The target was the bacterial small ribosomal subunit protein bS16, possibly a single domain of it, and the binder was a nanobody (VHH). The site on bS16 combined strands, a helix and nearby loops, with hydrophobic side chains lying among acidic and basic ones.

Target sequence: MSVKIRLKRMGSKKRPFYRMVVADERAPRDGRYIEEIGYYNPLTKDLKLDNEKAQSWIGNGAQPTDTARALLKKSGAIN

Starting nanobody: QVQLQESGGGLVQPGGSLRLSCAASGFTGDIYVMSWVRQAPGEGREWVSVIRAEDDSTYYVDSVKGRFTIARDNVKNTLYLLMDSLKSDDTAVYYCAKGVRESSGKYVFYWGQGTQVTVSS

Folding the sequences together gives this model.
């Protein structure tokens, strides 16, 4: 079994907001998570990720989803 | 020198209980996550339970919810896993793993040596 770094949809109504989280690969997208990395607001483009924490989890086997990977590259956590 | 040592494993019948302990010493950074991770023979690691140091919130993998309880004793610097209603699928080596934010800003995981839990009749 492995863990993923992925986006968890937050927010209310029609205003999406995402937390980037570490979660079990089999867990529901919007379920409980192991750890929090940061957040992304697609409406304002506000992106704040803890790059060092993300790198540590990746080094311990966490695999980013495609959408999380793109944000981690934008934040400078990965290449 | 950072050391994590697990204890409390053993052989137990299905439906039985065990309490795992993880004694920690030598930490100089800020522990941000404390966890129990298990690995059954021929399988990958599974994060079983976590306490987040920021707010003491907990995580349990779905297969152990309602049966396992994670706890810590800040005075003794010890992490526990109380395991009830044990099943054969819980058979694994259980590791204590702690994430530390060092003063350098680096995040590092430290791992214990593991304690064997075997559930069989």
């Amino acid at each position: 079994m492995s863990v993923k770094i992925r986006l968890k949809r937050m927010g209310s109504k029609k205003r999406p907001f995402y937390r980037m989280v570490v979660a079990d690969e089999r867990a529901p997208r919007d379920g409980r998570y192991i750890e929090e990395i940061g957040y992304y607001n697609p409406l304002t483009k506000d992106l704040k990720l803890d790059n060092e924490k993300a790198q540590s989890w990746i080094g311990n086997g966490a695999q980013p989803t495609d959408t999380a990977r793109a944000l981690l590259k934008k934040s400078g956590a990965i290449n | 020198q950072v050391q994590l040592q697990e204890s409390g494993g053993g052989l137990v019948q299905p439906g039985g209980s065990l309490r795992l302990s993880c004694a920690a010493s030598g930490f100089t950074g800020d522990i941000y996550v404390m966890s129990w991770v298990r690995q059954a023979p021929g399988e990958g690691r599974e994060w079983v339970s976590v306490i987040r140091a920021e707010d003491d919130s907990t995580y349990y993998v779905d297969s152990v919810k309602g049966r396992f309880t994670i706890a810590r004793d800040n005075v003794k610097n010890t992490l526990y896993l109380l395991m009830d209603s044990l099943k054969s699928d819980d058979t694994a080596v259980y590791y204590c793993a702690k994430g530390v934010r060092e003063s350098s800003g680096k995040y590092v995981f430290y791992w214990g040596q593991g304690t064997q839990v075997t559930v069989s009749s």

Residues are numbered sequentially along each chain, not by an antibody scheme. The site included the target's Val3, Asp24, Ile34 and Glu35 on strands, Glu52, Lys53, Ser56, Trp57 and Asn60 on the helix, and Arg26, Arg32, Tyr33 and Asp50 in loops.

Every structure, gain, loss and neutral effect described here was computed, not measured. Each trial made one edit to the reference, meaning the best nanobody up to that point.

## Trial 1: p.Arg52Trp

In CDR2, Arg52 hydrogen-bonded to the target's backbone at Tyr33 and Ile34. Replacing it with tryptophan was predicted to destabilize the complex. The variant could not be placed reliably, perhaps because a rigid indole did not fit where the flexible arginine had reached the backbone.

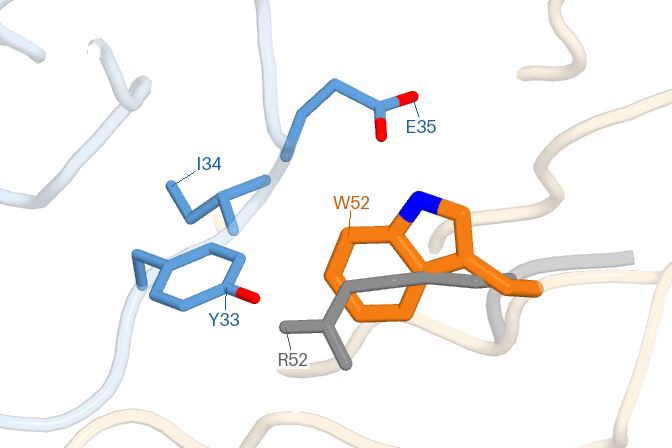
The p.Arg52Trp variant laid onto the reference pose, with the old side chain gray, the new one orange and target Tyr33, Ile34 and Glu35 blue. Each close-up shows one of several predicted models, with close polar atoms joined by dashes; only those that persist from model to model count as bonds in the text.

## Trial 2: p.Phe109Gln

Phe109 of CDR3 rested against the target's Trp57 and Asn60. Glutamine in its place was predicted to be harmful. No dependable binding mode emerged, and a polar amide was probably a poor substitute for a ring lying against tryptophan.

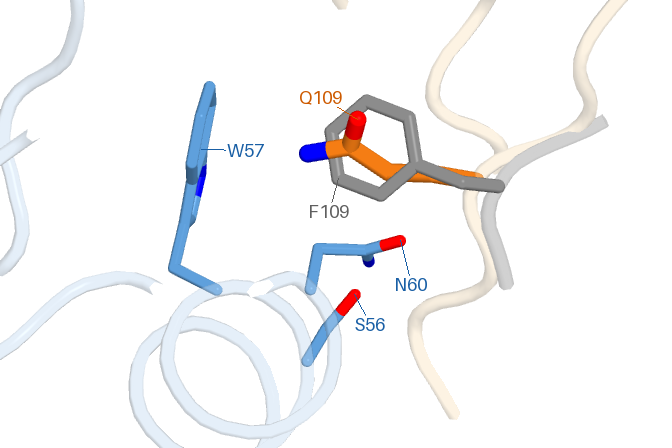
The p.Phe109Gln edit beside target Ser56, Trp57 and Asn60.

## Trial 3: p.Val33Tyr

Tyrosine replaced CDR1's Val33, which only grazed the target's Glu35. The edit was predicted to be harmless but brought no gain and was not kept. The new ring packed against target Trp57, while the binder's Tyr32 lost its packing on Glu35, so the two effects may have cancelled.

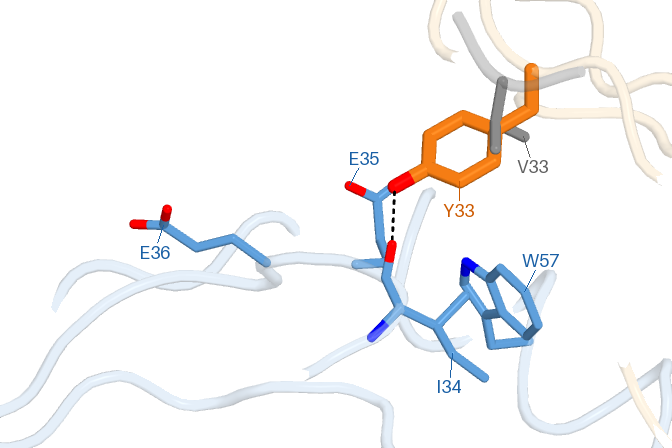
The p.Val33Tyr edit with target Ile34, Glu35, Glu36 and Trp57.

## Trial 4: p.Tyr59Glu

Tyr59 in CDR2 lay against the target's Ile34. A change to glutamate was predicted to destabilize the complex, and the nanobody's placement became uncertain. A carboxylate is costly to remove from water and presumably covered isoleucine less well than the ring had.

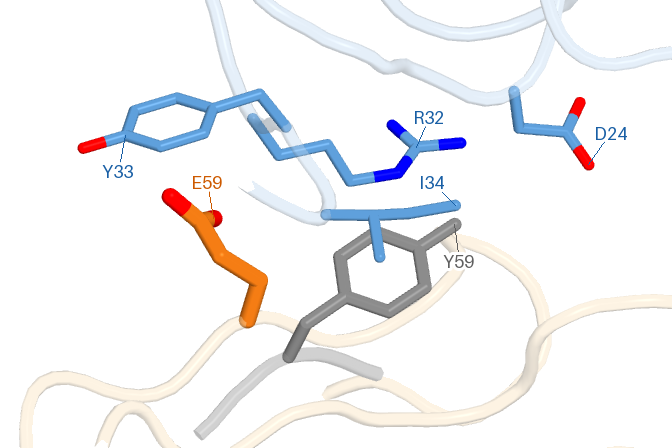
Target Asp24, Arg32, Tyr33 and Ile34 around p.Tyr59Glu.

## Trial 5: p.Tyr107Glu

CDR3's Tyr107 hydrogen-bonded to target Asp50, packed along Glu52 and Lys53, and made a backbone hydrogen bond with Ser56. Glutamate here was predicted to be harmful. There was no trustworthy pose to inspect, but losing the ring and adding a negative charge near two acids were plausible causes.

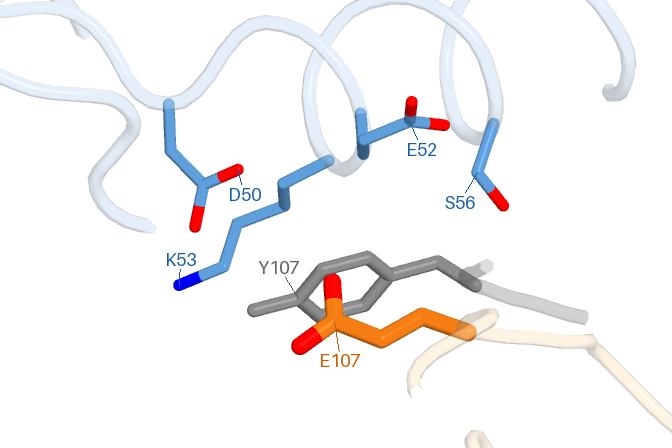
The p.Tyr107Glu variant overlaid on the reference pose, with target Asp50, Glu52, Lys53 and Ser56.

## Trial 6: p.Arg52Gly

Glycine removed the binder's Arg52 side chain, which had bonded to the backbone of target Tyr33 and Ile34. The predicted effect was neutral, and the reference was retained. The nanobody adopted a different pose, with Gly52 just brushing target Met10. Arginine thus seemed dispensable, at least when the binder could settle another way.

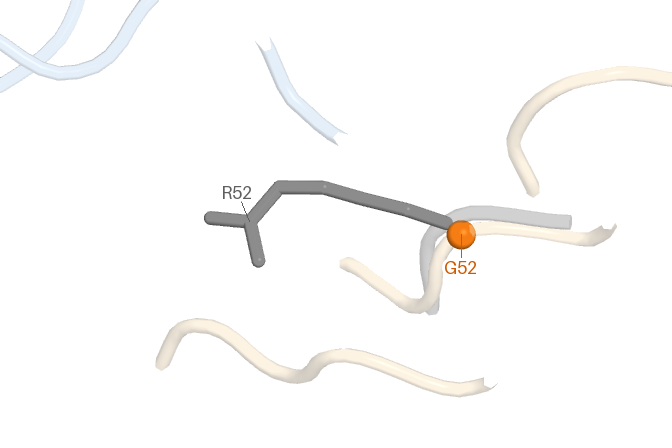
The p.Arg52Gly edit, with the old binder laid onto the new pose and no target residue near enough to draw.

## Trial 7: p.Phe109Glu

The binder's Phe109, packed against target Trp57 and Asn60, was changed to glutamate. This was predicted to destabilize the complex and left no convincing pose. As with glutamine, the likely problem was a polar group replacing a nonpolar ring.

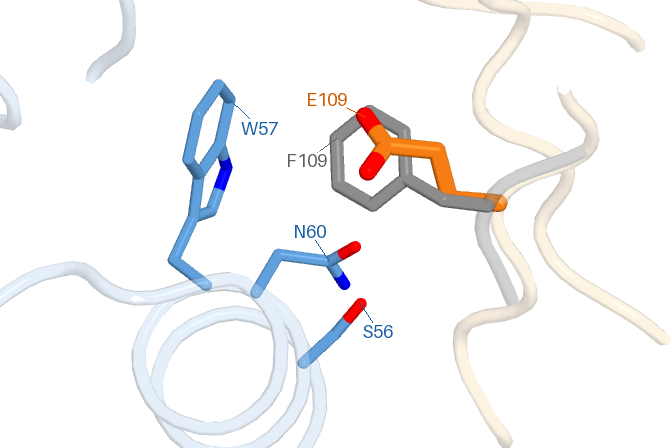
The p.Phe109Glu variant superposed on the reference pose, near target Ser56, Trp57 and Asn60.

## Trial 8: p.Lys106Arg

Lys106 in CDR3 made only glancing contact with the target's Glu52. Arginine was predicted to leave stability about unchanged and was not adopted. A backbone hydrogen bond with Glu52 appeared, but exchanging one positive side chain for another apparently mattered little here.

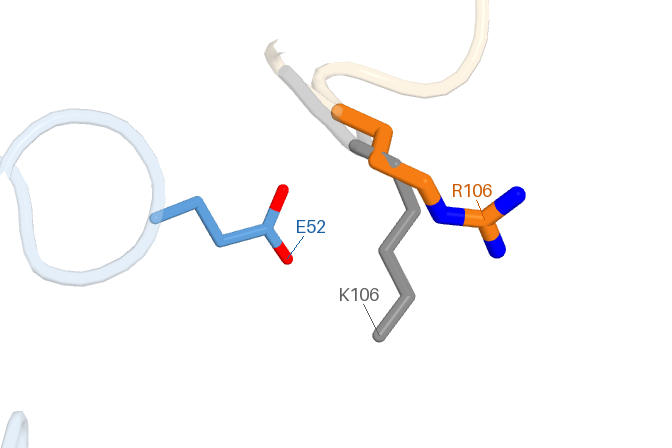
The p.Lys106Arg edit next to target Glu52.

## Trial 9: p.Tyr32Trp

Tyr32 of CDR1 sat against the target's Glu35 and Lys53. Tryptophan was predicted to stabilize the complex, and this variant became the reference. Trp32 kept both contacts, added a hydrogen bond to Glu35 and reached target Trp57, although binder Tyr107 stopped packing on Asp50. The larger indole probably bridged strand and helix more fully.

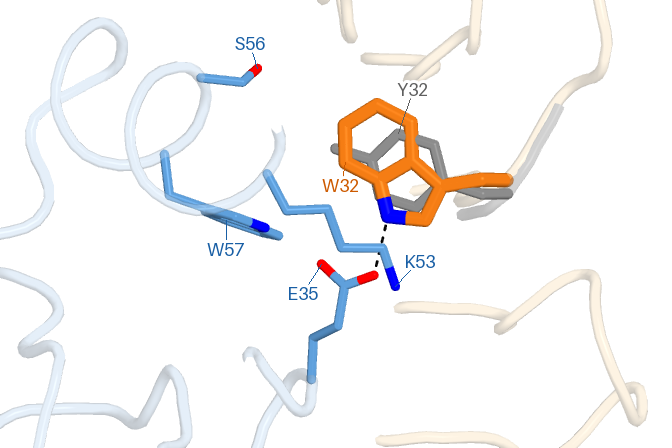
The p.Tyr32Trp edit among target Glu35, Lys53, Ser56 and Trp57.

## Trial 10: p.Tyr59Leu

In the new reference, binder Tyr59 covered the target's Arg32, Tyr33 and Ile34. Leucine was predicted to be very harmful, and the variant had no well-defined placement. Together with the glutamate result, this suggested that the position needed tyrosine's broad, flat shape as well as nonpolar surface.

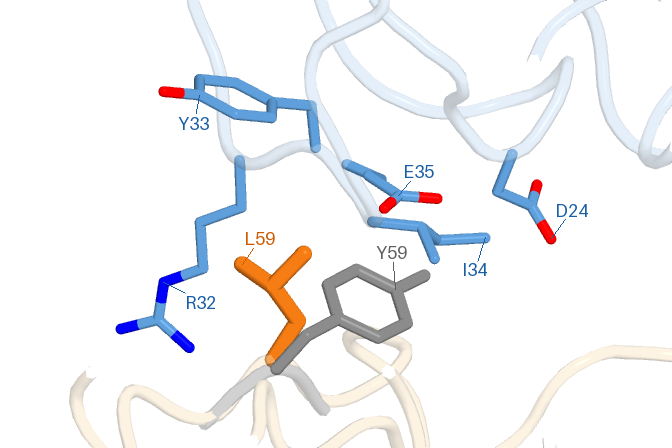
The p.Tyr59Leu variant laid onto the reference pose, with target Asp24, Arg32, Tyr33, Ile34 and Glu35.

## Trial 11: p.Gly105Glu

Glutamate was introduced at CDR3's Gly105, which scarcely met the target's Glu52. The edit was predicted to destabilize the complex. It put two negative charges close together, so repulsion from Glu52 was a likely cause. Elsewhere, binder Arg45 gained a backbone hydrogen bond with target Ser2, but binder Trp32 lost its packing on Glu35 and binder Arg52 its bond to the Tyr33 backbone.

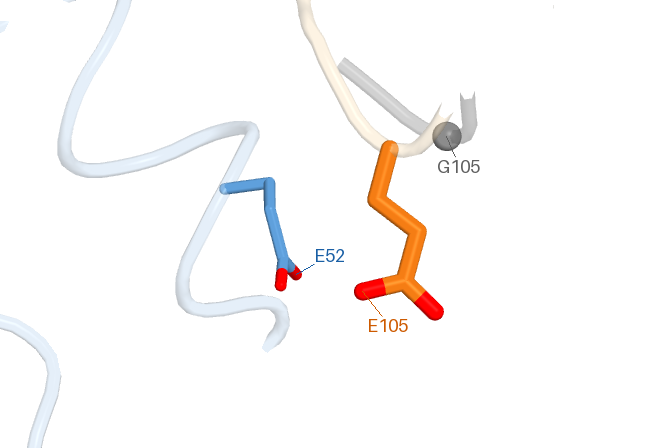
Target Glu52 beside the p.Gly105Glu edit.

## Trial 12: p.Tyr107Lys

Binder Tyr107 now lay along target Glu52 and Lys53 and retained its backbone hydrogen bond with Ser56. Lysine was predicted to destabilize the complex severely, and no reliable pose was found. Since both charges had fared badly here, loss of the aromatic ring was the simplest shared explanation.

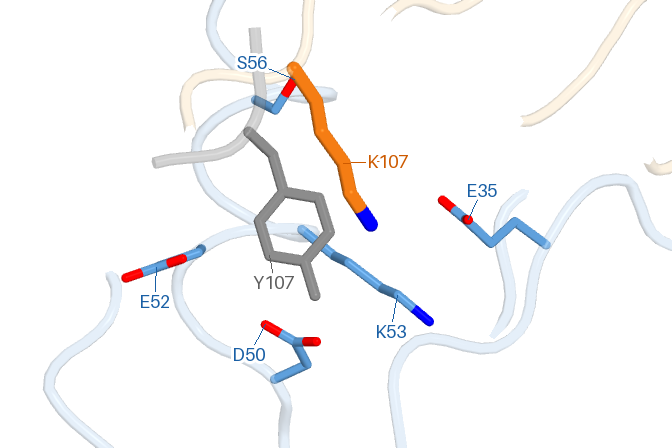
The p.Tyr107Lys edit with target Glu35, Asp50, Glu52, Lys53 and Ser56.

## Trial 13: p.Phe109Tyr

This edit added a hydroxyl to binder Phe109, the ring contacting target Trp57 and Asn60. It was predicted to be highly harmful, leaving the binding mode unresolved. Aromatic character alone was apparently insufficient, and the hydroxyl may have lacked either room or a hydrogen-bond partner.

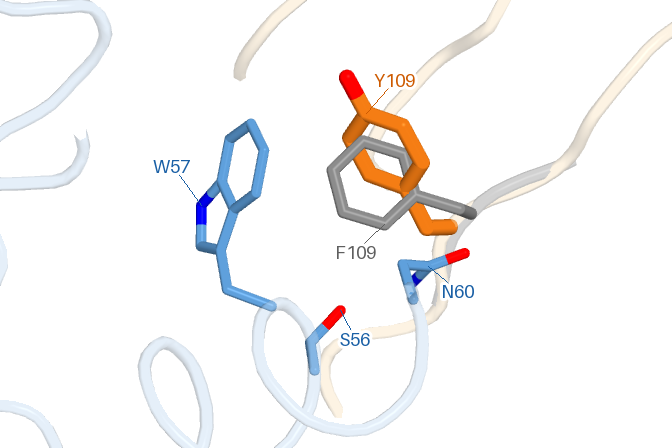
Target Ser56, Trp57 and Asn60 around p.Phe109Tyr.

## Trial 14: p.Ser57Tyr

Ser57 in CDR2 had no consistent contact with the target. Tyrosine there was predicted to be helpful and was carried forward alongside Trp32. It hydrogen-bonded to the backbone of target Tyr33, while binder Arg52 lost its bonds to that stretch and binder Trp32 its packing on Glu35. The longer side chain may have offered CDR2 a better anchor, though this exchange of contacts did not clearly explain the gain.

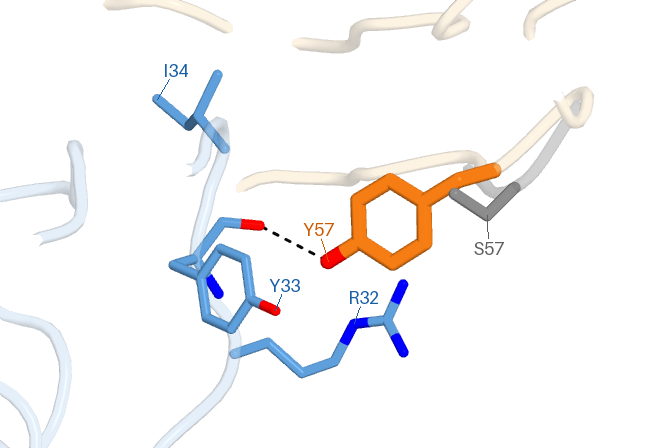
The p.Ser57Tyr edit beside target Arg32, Tyr33 and Ile34.

## Trial 15: p.Arg52Glu

By this stage, binder Arg52 only skimmed the target's Glu35 and Glu36. Reversing its charge was predicted to destabilize the complex greatly. The variant could not be positioned with confidence, but repulsion from those two glutamates would explain why so lightly engaged a position mattered.

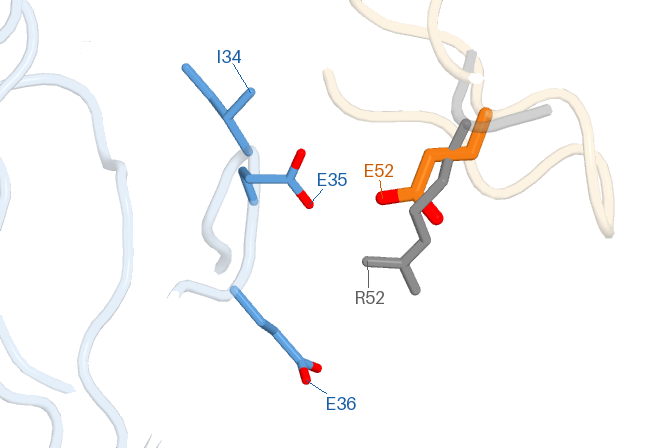
The p.Arg52Glu variant overlaid on the reference pose, with target Ile34, Glu35 and Glu36.

## Trial 16: p.Val33Arg

Arginine replaced binder Val33, which made no lasting target contact in this reference. The edit was predicted to stabilize the complex and joined the reference. Arg33 formed a salt bridge with target Glu35, which probably outweighed its closeness to the positive Lys53 and supplied a charge pairing that tyrosine could not. Binder Trp32 picked up packing on target Trp57 but lost its hydrogen bond to Glu35, and binder Tyr57 lost its bond to the target backbone.

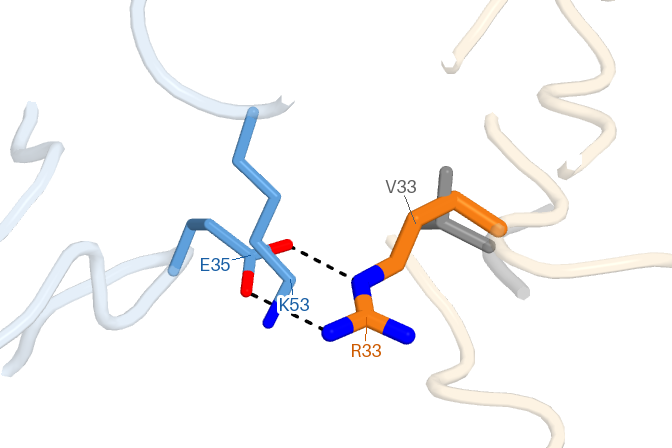
The p.Val33Arg edit with target Glu35 and Lys53.

## Trial 17: p.Phe109Leu

Binder Phe109, still against target Trp57 and Asn60, was exchanged for leucine. A large destabilization was predicted. Leu109 kept the Asn60 contact but no longer packed on Trp57, suggesting that a smaller, branched hydrophobe could not stand in for the phenyl ring.

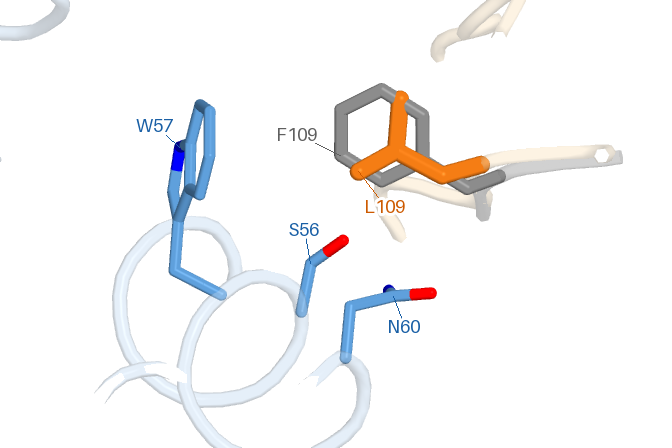
The p.Phe109Leu edit near target Ser56, Trp57 and Asn60.

## Trial 18: p.Met34Glu

Met34 of CDR1, which had no persistent target contact, became glutamate. The edit was predicted to be harmless, without enough benefit to be kept. Glu34 did not engage the target either, which probably explained the indifference, although binder Tyr57 gained a hydrogen bond to target Arg32.

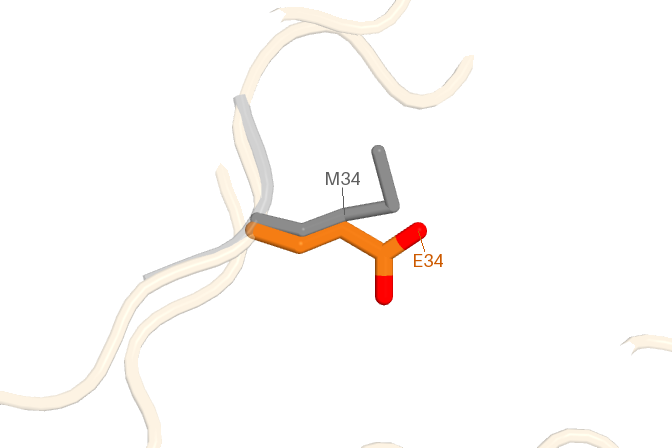
The p.Met34Glu edit, with no target residue close enough to show.

## The resulting design

The best design carried p.Tyr32Trp, p.Val33Arg and p.Ser57Tyr. It was predicted to form a far more stable complex than the starting nanobody, and its interface was modelled with confidence.

Final sequence: QVQLQESGGGLVQPGGSLRLSCAASGFTGDIWRMSWVRQAPGEGREWVSVIRAEDDYTYYVDSVKGRFTIARDNVKNTLYLLMDSLKSDDTAVYYCAKGVRESSGKYVFYWGQGTQVTVSS

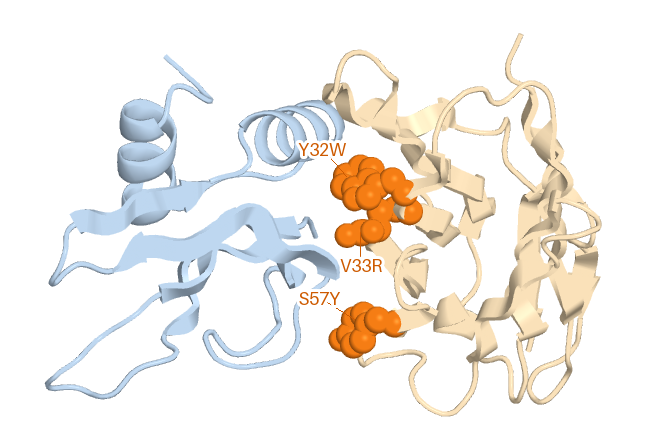
The whole final complex, with the target pale blue, the binder pale orange and the side chains changed from the start as orange spheres.

## What the target wanted

The predictions favored aromatic side chains across the target's helix and strands. On the binder, position 109 needed phenylalanine against target Trp57 and Asn60, with even tyrosine and leucine heavily penalized. Tyrosine was preferred at 107, along target Glu52 and Lys53, and at 59, over target Tyr33 and Ile34. In CDR1, tryptophan at 32 reached target Lys53 and Trp57, while arginine at 33 paired with Glu35. Tyrosine at binder position 57 was also favored, although it held no steady contact in the final model.

Several untested binder residues completed the modelled interface. Trp47 lay against target Val3, Ile34 and Trp57, Val50 against Ile34 and Val61 against Asp24. Binder Trp111 hydrogen-bonded to Asn60, and binder Glu46 and Asp62 formed salt bridges with Arg26 and Arg32, respectively.

The predictions argued against trading the rings at binder positions 59, 107 and 109 for charged or aliphatic side chains, against tryptophan at 52, and against glutamate at 52 or 105, where the target presented acids of its own.